# Tuning a minibinder against an archaeal PadR domain

A tyrosine stands on one of the helices of this binding site, offering both an aromatic ring to lean on and a hydroxyl for hydrogen bonding. It belongs to our target, the transcription regulator PadR N-terminal domain-containing protein from a Thermoplasmata archaeon.

Target sequence: MTIEDYLEVMETKMRGGIFSLVVLYMVNSAKEPIHGYAITKGLMEGTGGRLYIQAGTIYPILKNLINHGLIEFEMVKSHEGPPMKVYRTTKDGREALGEGMHMLVDLFQGVGMTVGKDWPELEVRS

Starting binder, 86 residues: SRRRRRGLSVEEREEALFDELMSRARRVLRRAKAEGNTDEDSLLRAFQEDTRDVYEDVKEDEDLRDDYGLIQYTTFFNALFEVFSS

Predicted starting complex, target first:
């Protein structure tokens, strides 16, 4: 296993909970119920590819969020294609999102306190 | 029995569907790229027509039929990024 192979495995492990929160956020922030593909497309375009959630990843995330009652869906008819799910958050989902974001912030604050000045700076460049 | 012969879990059938749709999307999009076609809407329509038979089969799968649209569109956009990114 090369260093690159190991880093890919590590990245996959780091993404699990974070992507669930990001998907939950995207569903919650949408002005209207949102298609699953719009989440993937919106993240890719909005982050310049930094957050790219493949089809094989977003589908299980959405099923898991439904199974835990954090989002719900309805089927909508498509003019020329198969009917599709649109998603919205539930009351539990909005509460979980708020709690989850605090947990994420606390985690990264703890990492920052441990790493200190060695923590890579995320500099916004204009 | 017949149920045992179908033997695949929902998860295995999902994976097979993702693989099939991704394979088809790559083929359609690579051909379009070679022909200079970059119109996303026409590419999506070509992919949907190419996969009509897949949808007709999946309609009979109670576990997958309601998610086919999601899987179709997300594999299309994944393949679009893969084939047209530099």
């Amino acid at each position: 296993m090369t260093i690159e192979d190991y880093l890919e495995v590590m990245e996959t492990k780091m993404r699990g909970g974070i992507f669930s929160l990001v998907v939950l956020y995207m569903v919650n922030s949408a002005k209207e119920p949102i298609h699953g593909y719009a989440i993937t497309k919106g993240l890719m375009e909005g982050t310049g590819g930094r957050l790219y959630i493949q089809a094989g990843t977003i589908y299980p995330i959405l099923k898991n969020l439904i199974n835990h009652g954090l989002i719900e869906f309805e089927m909508v008819k498509s003019h020329e294609g198969p009917p599709m799910k649109v998603y919205r958050t539930t009351k539990d989902g909005r509460e979980a999102l708020g709690e989850g974001m605090h947990m994420l912030v606390d985690l990264f604050q703890g990492v920052g306190m441990t790493v200190g000045k060695d923590w890579p700076e995320l500099e916004v460049r204009s | 029995s017949r149920r045992r012969r179908r033997g695949l879990s929902v998860e295995e059938r999902e994976e097979a569907l993702f693989d099939e749709l991704m394979s088809r999307a790559r083929r359609v999009l690579r051909r379009a790229k070679a022909e200079g076609n970059t119109d996303e809407d026409s590419l999506l329509r070509a992919f949907q027509e190419d996969t009509r038979d897949v949808y007709e089969d999946v309609k009979e799968d109670e576990d997958l039929r309601d998610d086919y649209g999601l899987i179709q569109y997300t594999t299309f956009f994944n393949a679009l990024f893969e084939v047209f990114s530099s």

That tyrosine is the target's Y59. The binder meets it with E14 and F18 from helix 2, and with D67, L70 and I71 from helix 4. Helix 4 continues past the target's Y37 toward M44 and Y52, while helix 3 touches the target's K41 and P82.

Every structure here is modelled, and every effect on binding is a computed judgment of that model rather than a measurement. Each variant carries one mutation and is compared with the reference, the best design up to that point.

## L70Y

The L70Y variant is predicted to bind the target far worse than the starting design. The binder's L70, on helix 4, nestles against the target's G36, Y59 and L62. With tyrosine there, the model finds no convincing way to dock the binder. A rigid ring tipped with a hydroxyl may be too much for a space that leucine already fills.

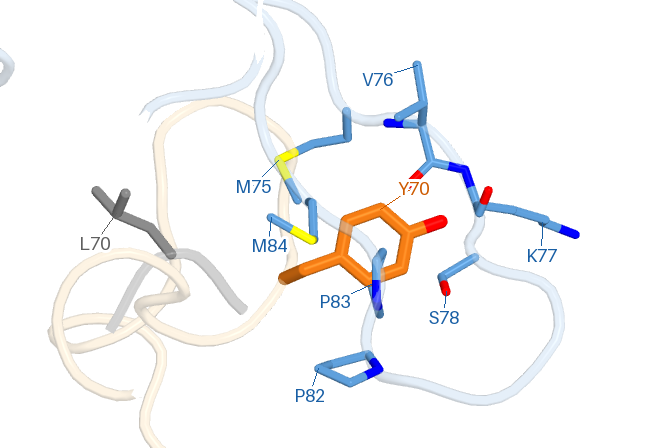
L70Y overlaid on the earlier design's pose near target M75, P82 and M84, with the old side chain gray, the new one orange and target residues blue. Dashes in these pictures mark polar contacts in a single prediction; only those that persist from model to model count as bonds in the text.

## E14D

With E14D, the binder likely ranks below the reference. From helix 2, E14 lies against the target's Y59, hydrogen bonds to it and forms a salt bridge with K63. The aspartate variant has no reliable placement. It keeps the charge but is one carbon shorter, so reach seems to matter here.

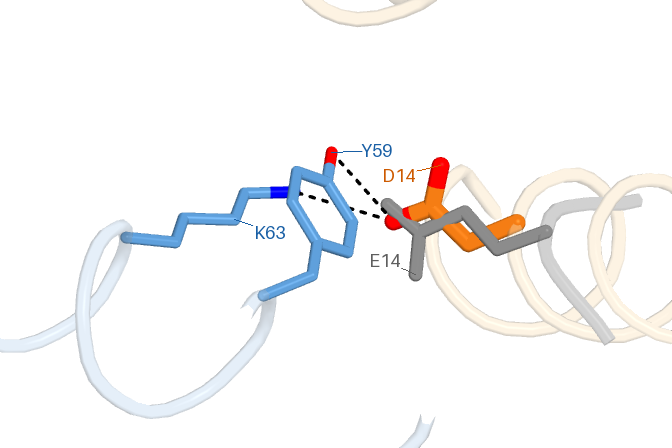
E14D with target Y59 and K63.

## Q72R

The Q72R form is predicted to grip the target far less tightly. Q72, on helix 4, only grazes the target's P82, yet arginine leaves the binding mode uncertain. So faint a contact does not explain a loss this large, though a long, charged side chain may be awkward beside that loop.

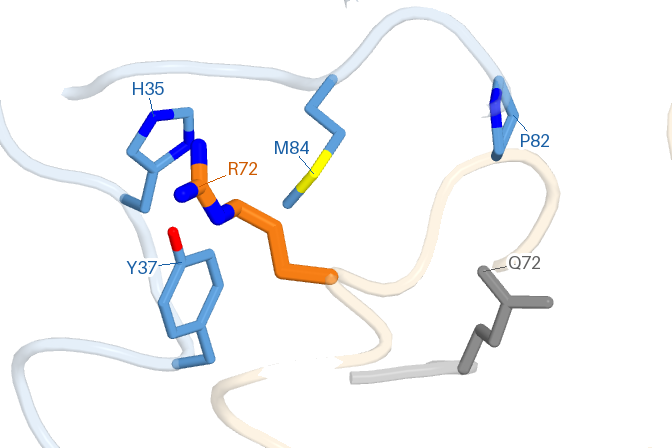
Q72R overlaid on the earlier design's pose, with target H35, Y37, P82 and M84.

## D67V

The D67V variant is expected to bind far worse. D67, on helix 4, rests on the target's Y59, hydrogen bonds to it and pairs with the positive charge of K85. Valine can make neither polar interaction and is less comfortable in a helix, which may be why no dependable complex emerges.

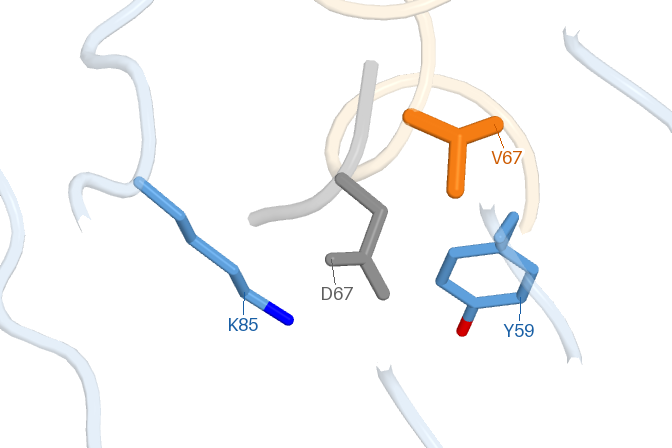
D67V with target Y59 and K85.

## F18Y

With F18Y, the binder likely falls below the reference. The ring of F18, on helix 2, covers the target's A55, G56 and Y59. Tyrosine adds only a hydroxyl, but the docking becomes doubtful. Perhaps this close-fitting patch has neither room nor a partner for a polar tip.

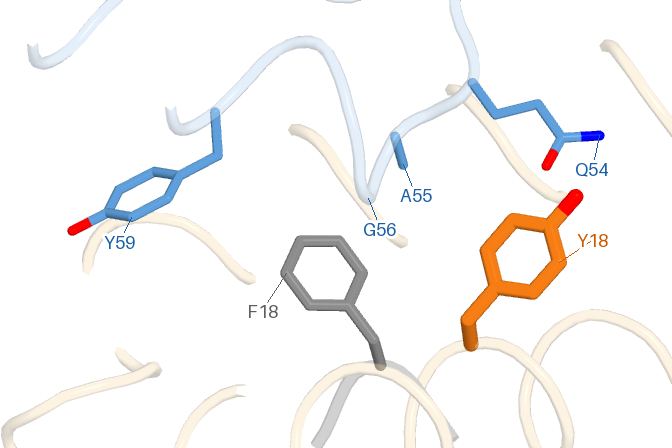
F18Y with target Q54, A55, G56 and Y59.

## Y73R

The Y73R form is expected to grip the target more tightly, and it becomes the reference. Y73, on helix 4, lies against the target's Y37 and M84. Arginine keeps both contacts and adds a hydrogen bond to target S78, plausibly because its long stem can stand in for the ring while its tip reaches farther. The binder's Q72 also settles onto P82, and its F77 gains contact with T40 and M44.

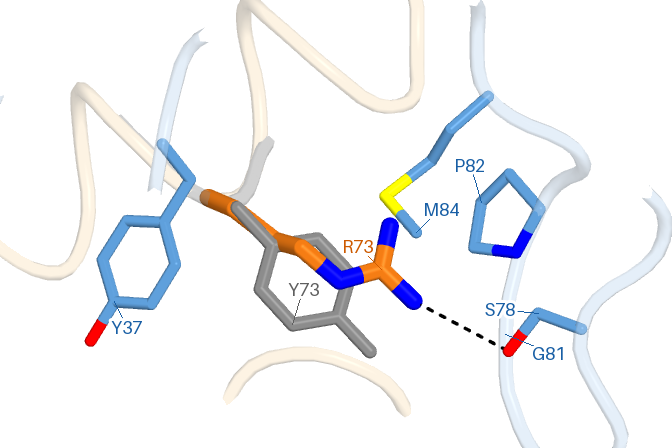
Y73R with target Y37, S78, P82 and M84.

## Q72A

The Q72A variant is predicted to bind better, and the mutation is carried forward. Alanine gives up glutamine's contact with the target's P82 and makes no lasting one of its own. Meanwhile the binder's R73 switches its hydrogen bond from S78 to Y37, and its T74 meets target T40. Together with Q72R, this suggests that a small residue here lets its neighbours sit more comfortably.

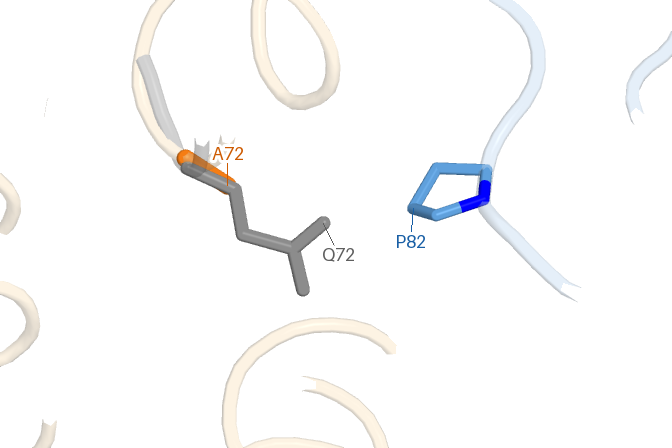
Q72A with target P82.

## L70T

With L70T, the binder likely ranks below the reference. Threonine hydrogen bonds to the backbone of the target's K85 but loses leucine's packing on G36, Y59 and L62. The binder's D67 gains a hydrogen bond to Y59, and T74 shifts from T40 to Y37. The new polar contacts apparently cannot repay the lost hydrophobic fit.

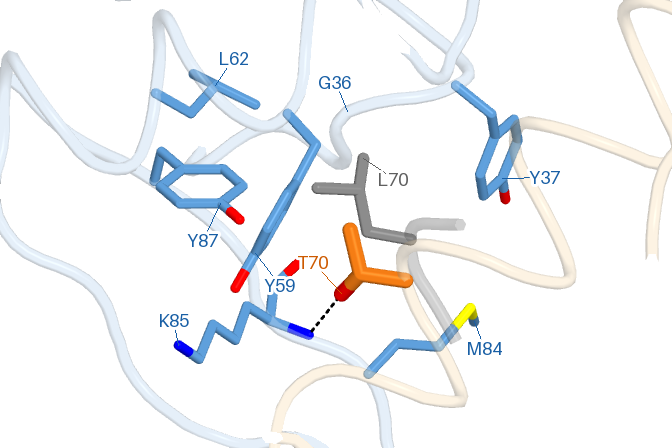
L70T with target G36, Y59, L62 and K85.

## E14Y

The E14Y form is predicted to hold the target far less tightly. Tyrosine lies across the target's G56, Y59 and P60 and hydrogen bonds to the backbone of A55 and G56. However, glutamate's salt bridge to K63 and hydrogen bond to Y59 are gone. The binder's F18 also loses Y59, although T74 picks up I58. As with E14D, the result points to a need for an acid of the right length.

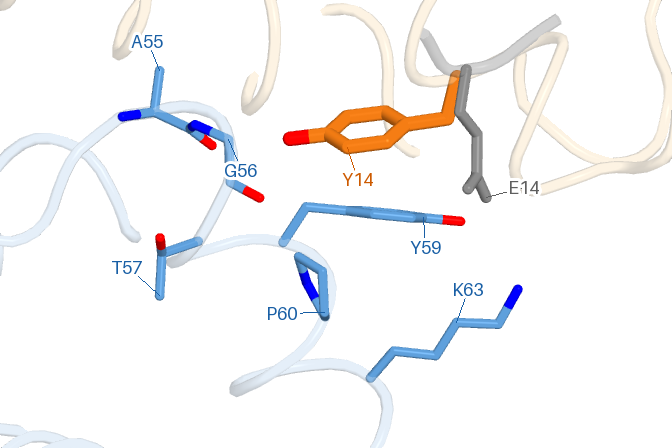
E14Y with target A55, G56, Y59, P60 and K63.

## N78F

The N78F variant is computed to bind far worse. The binder's N78, on helix 4, tucks against the target's Y52 and Q54. It hydrogen bonds to Y52 through both side chain and backbone, and also to the backbone of A55. With phenylalanine, the model cannot place the binder with any assurance. A bulky ring that cannot hydrogen bond seems a poor match for this polar niche.

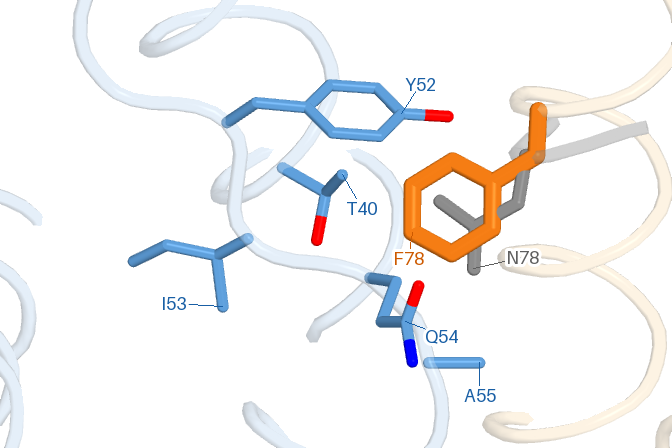
N78F with target Y52, Q54 and A55.

## N78T

With N78T, the binder likely lands far below the reference. Threonine only brushes the target's Y52, Q54 and A55, and asparagine's hydrogen bonds vanish, though the binder's D67 gains one to Y59. Being polar is apparently not enough, as threonine's hydroxyl may sit too near its own backbone to reach these partners.

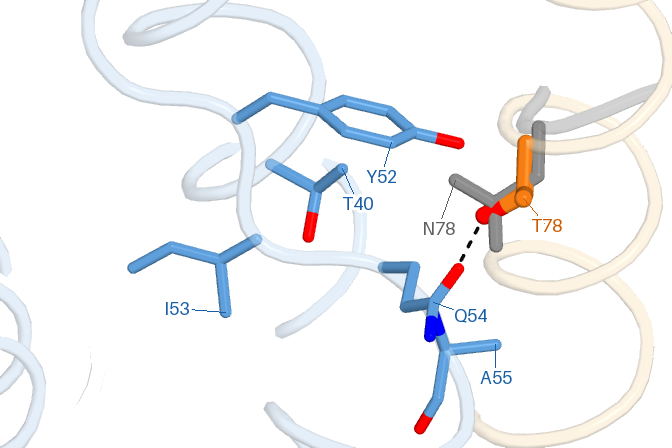
N78T with target Y52, Q54 and A55.

## N78D

The N78D form is expected to grip more tightly, and it takes over as the reference. Aspartate has nearly asparagine's shape and keeps the hydrogen bonds to the target's Y52 and the A55 backbone, along with the contact on Q54. Its negative charge may suit A55's place at the start of a helix, where backbone NH groups lack partners. Nearby, the binder's F77 replaces F81 against Y52, and T74 moves from T40 to Y37.

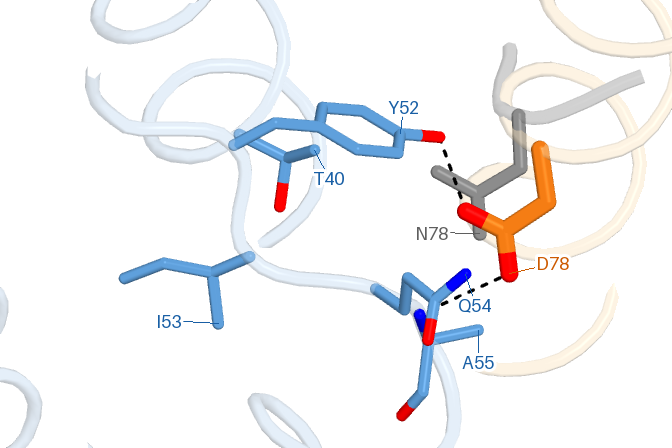
N78D with target Y52, Q54 and A55.

## L70T in the D78 background

The L70T variant is predicted to bind worse than this updated reference too. Threonine again trades packing on the target's G36, Y59 and L62 for a hydrogen bond to the K85 backbone. The binder's D67, D78 and F81 gain contacts with Y59, A55 and Y52 respectively, but these do not seem to make up for leucine.

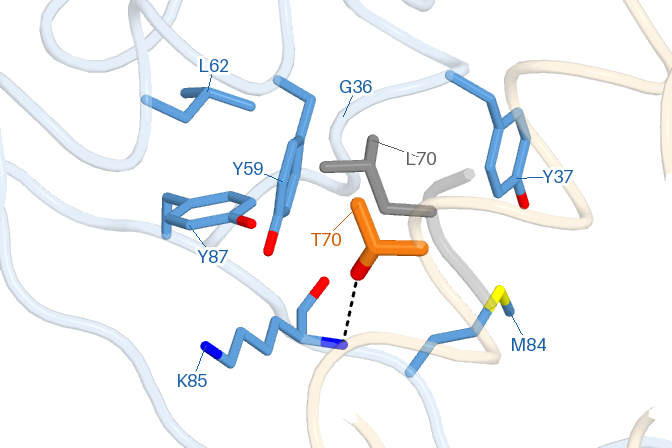
L70T with target G36, Y59, L62 and K85.

## Y55V

With Y55V, the binder likely ranks below the reference. Y55, on helix 3, leans on the target's P82, a common pairing of aromatic ring and proline. Valine makes no consistent contact with the target, presumably because it is too short to reach the loop.

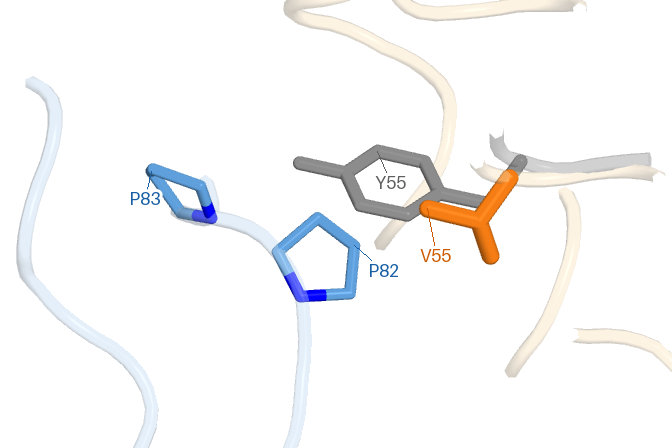
Y55V with target P82 and P83.

## L70R

The L70R form is predicted to grip far less tightly. Arginine replaces the leucine seated against the target's G36, Y59 and L62, and no trustworthy docking results. Burying a charge there would be costly. Since tyrosine and threonine also fall short, the spot appears to want a medium-sized, nonpolar side chain.

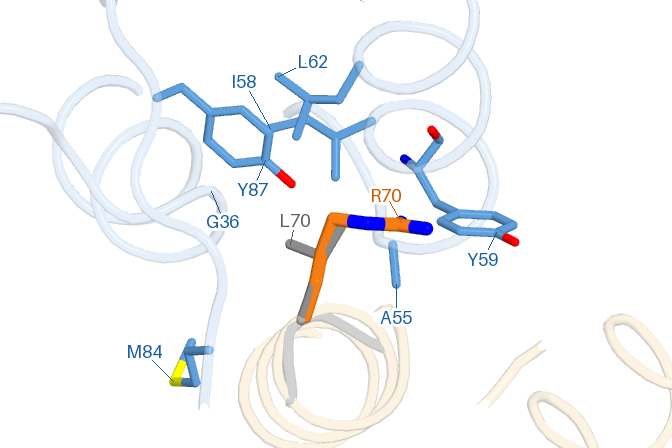
L70R overlaid on the earlier design's pose, with target G36, Y59 and L62.

## F77L

The F77L variant is expected to bind better, and it becomes the reference. F77, on helix 4, presses against the target's T40, K41, M44 and Y52, whereas leucine only skims Y37, K41 and Y52. The contacts do not explain the gain. Leucine might relieve crowding or favor the helix, but both ideas are guesses.

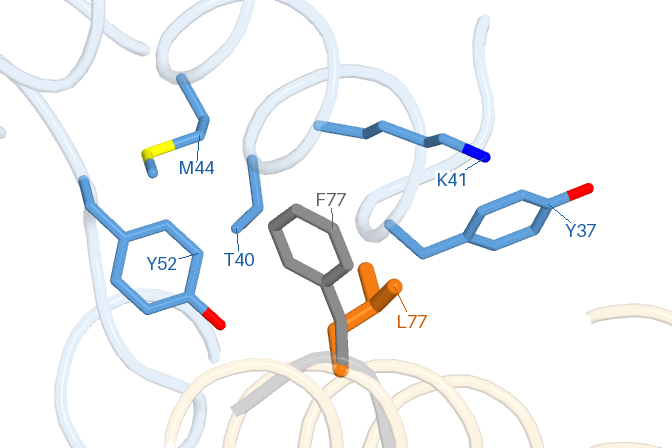
F77L with target Y37, T40, K41, M44 and Y52.

## T74L

With T74L, the binder likely ranks alongside the reference, so threonine stays. T74, on helix 4, touches the target's Y37 and A55, and leucine keeps both while reaching I58. The binder's D67 gains a hydrogen bond to Y59 and D78 packs against A55, but F18 loses G56. The position seems to tolerate the extra bulk without profiting from it.

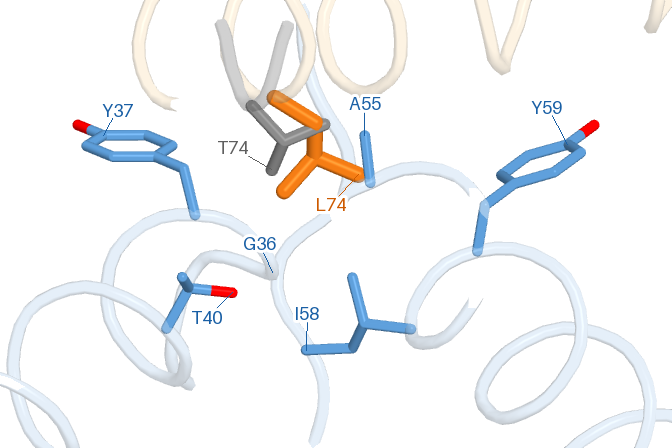
T74L with target Y37, A55 and I58.

## The final design

The best design carries Q72A, Y73R, F77L and N78D, all on helix 4. It is predicted to bind far better than the starting design, and its interface is modelled with confidence.

Final sequence: SRRRRRGLSVEEREEALFDELMSRARRVLRRAKAEGNTDEDSLLRAFQEDTRDVYEDVKEDEDLRDDYGLIARTTFLDALFEVFSS

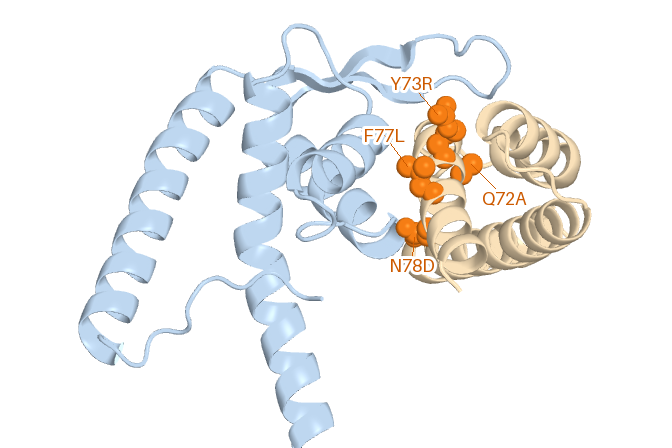
The final complex, with the target pale blue, the binder pale orange and side chains that differ from the start shown as orange spheres.

## What this target wants from a binder

Around the target's Y59, the predictions favor a close nonpolar fit flanked by acids. That means leucine at binder position 70 and phenylalanine at 18, with E14 reaching the target's K63 and D67 pairing with K85. They disfavor tyrosine, threonine or arginine at 70, a hydroxyl on the ring at 18, a shorter acid or tyrosine at 14, and valine at 67.

At the target's Y52 and A55, they favor a compact hydrogen bonding group at binder position 78, with aspartate ahead of asparagine and both far ahead of threonine or phenylalanine. Arginine at 73 suits the target's Y37 and M84, and tyrosine at 55 serves P82 better than valine does. The binder's E40, D66, Y68, I71 and F81 also make contact but remain untested.

Elsewhere, the predictions favor restraint: alanine at 72, where arginine is best avoided, and leucine over phenylalanine at 77, while 74 accepts threonine or leucine. Avoid adding bulk just to make more contact, especially at the cost of a salt bridge or a well-placed hydrogen bond.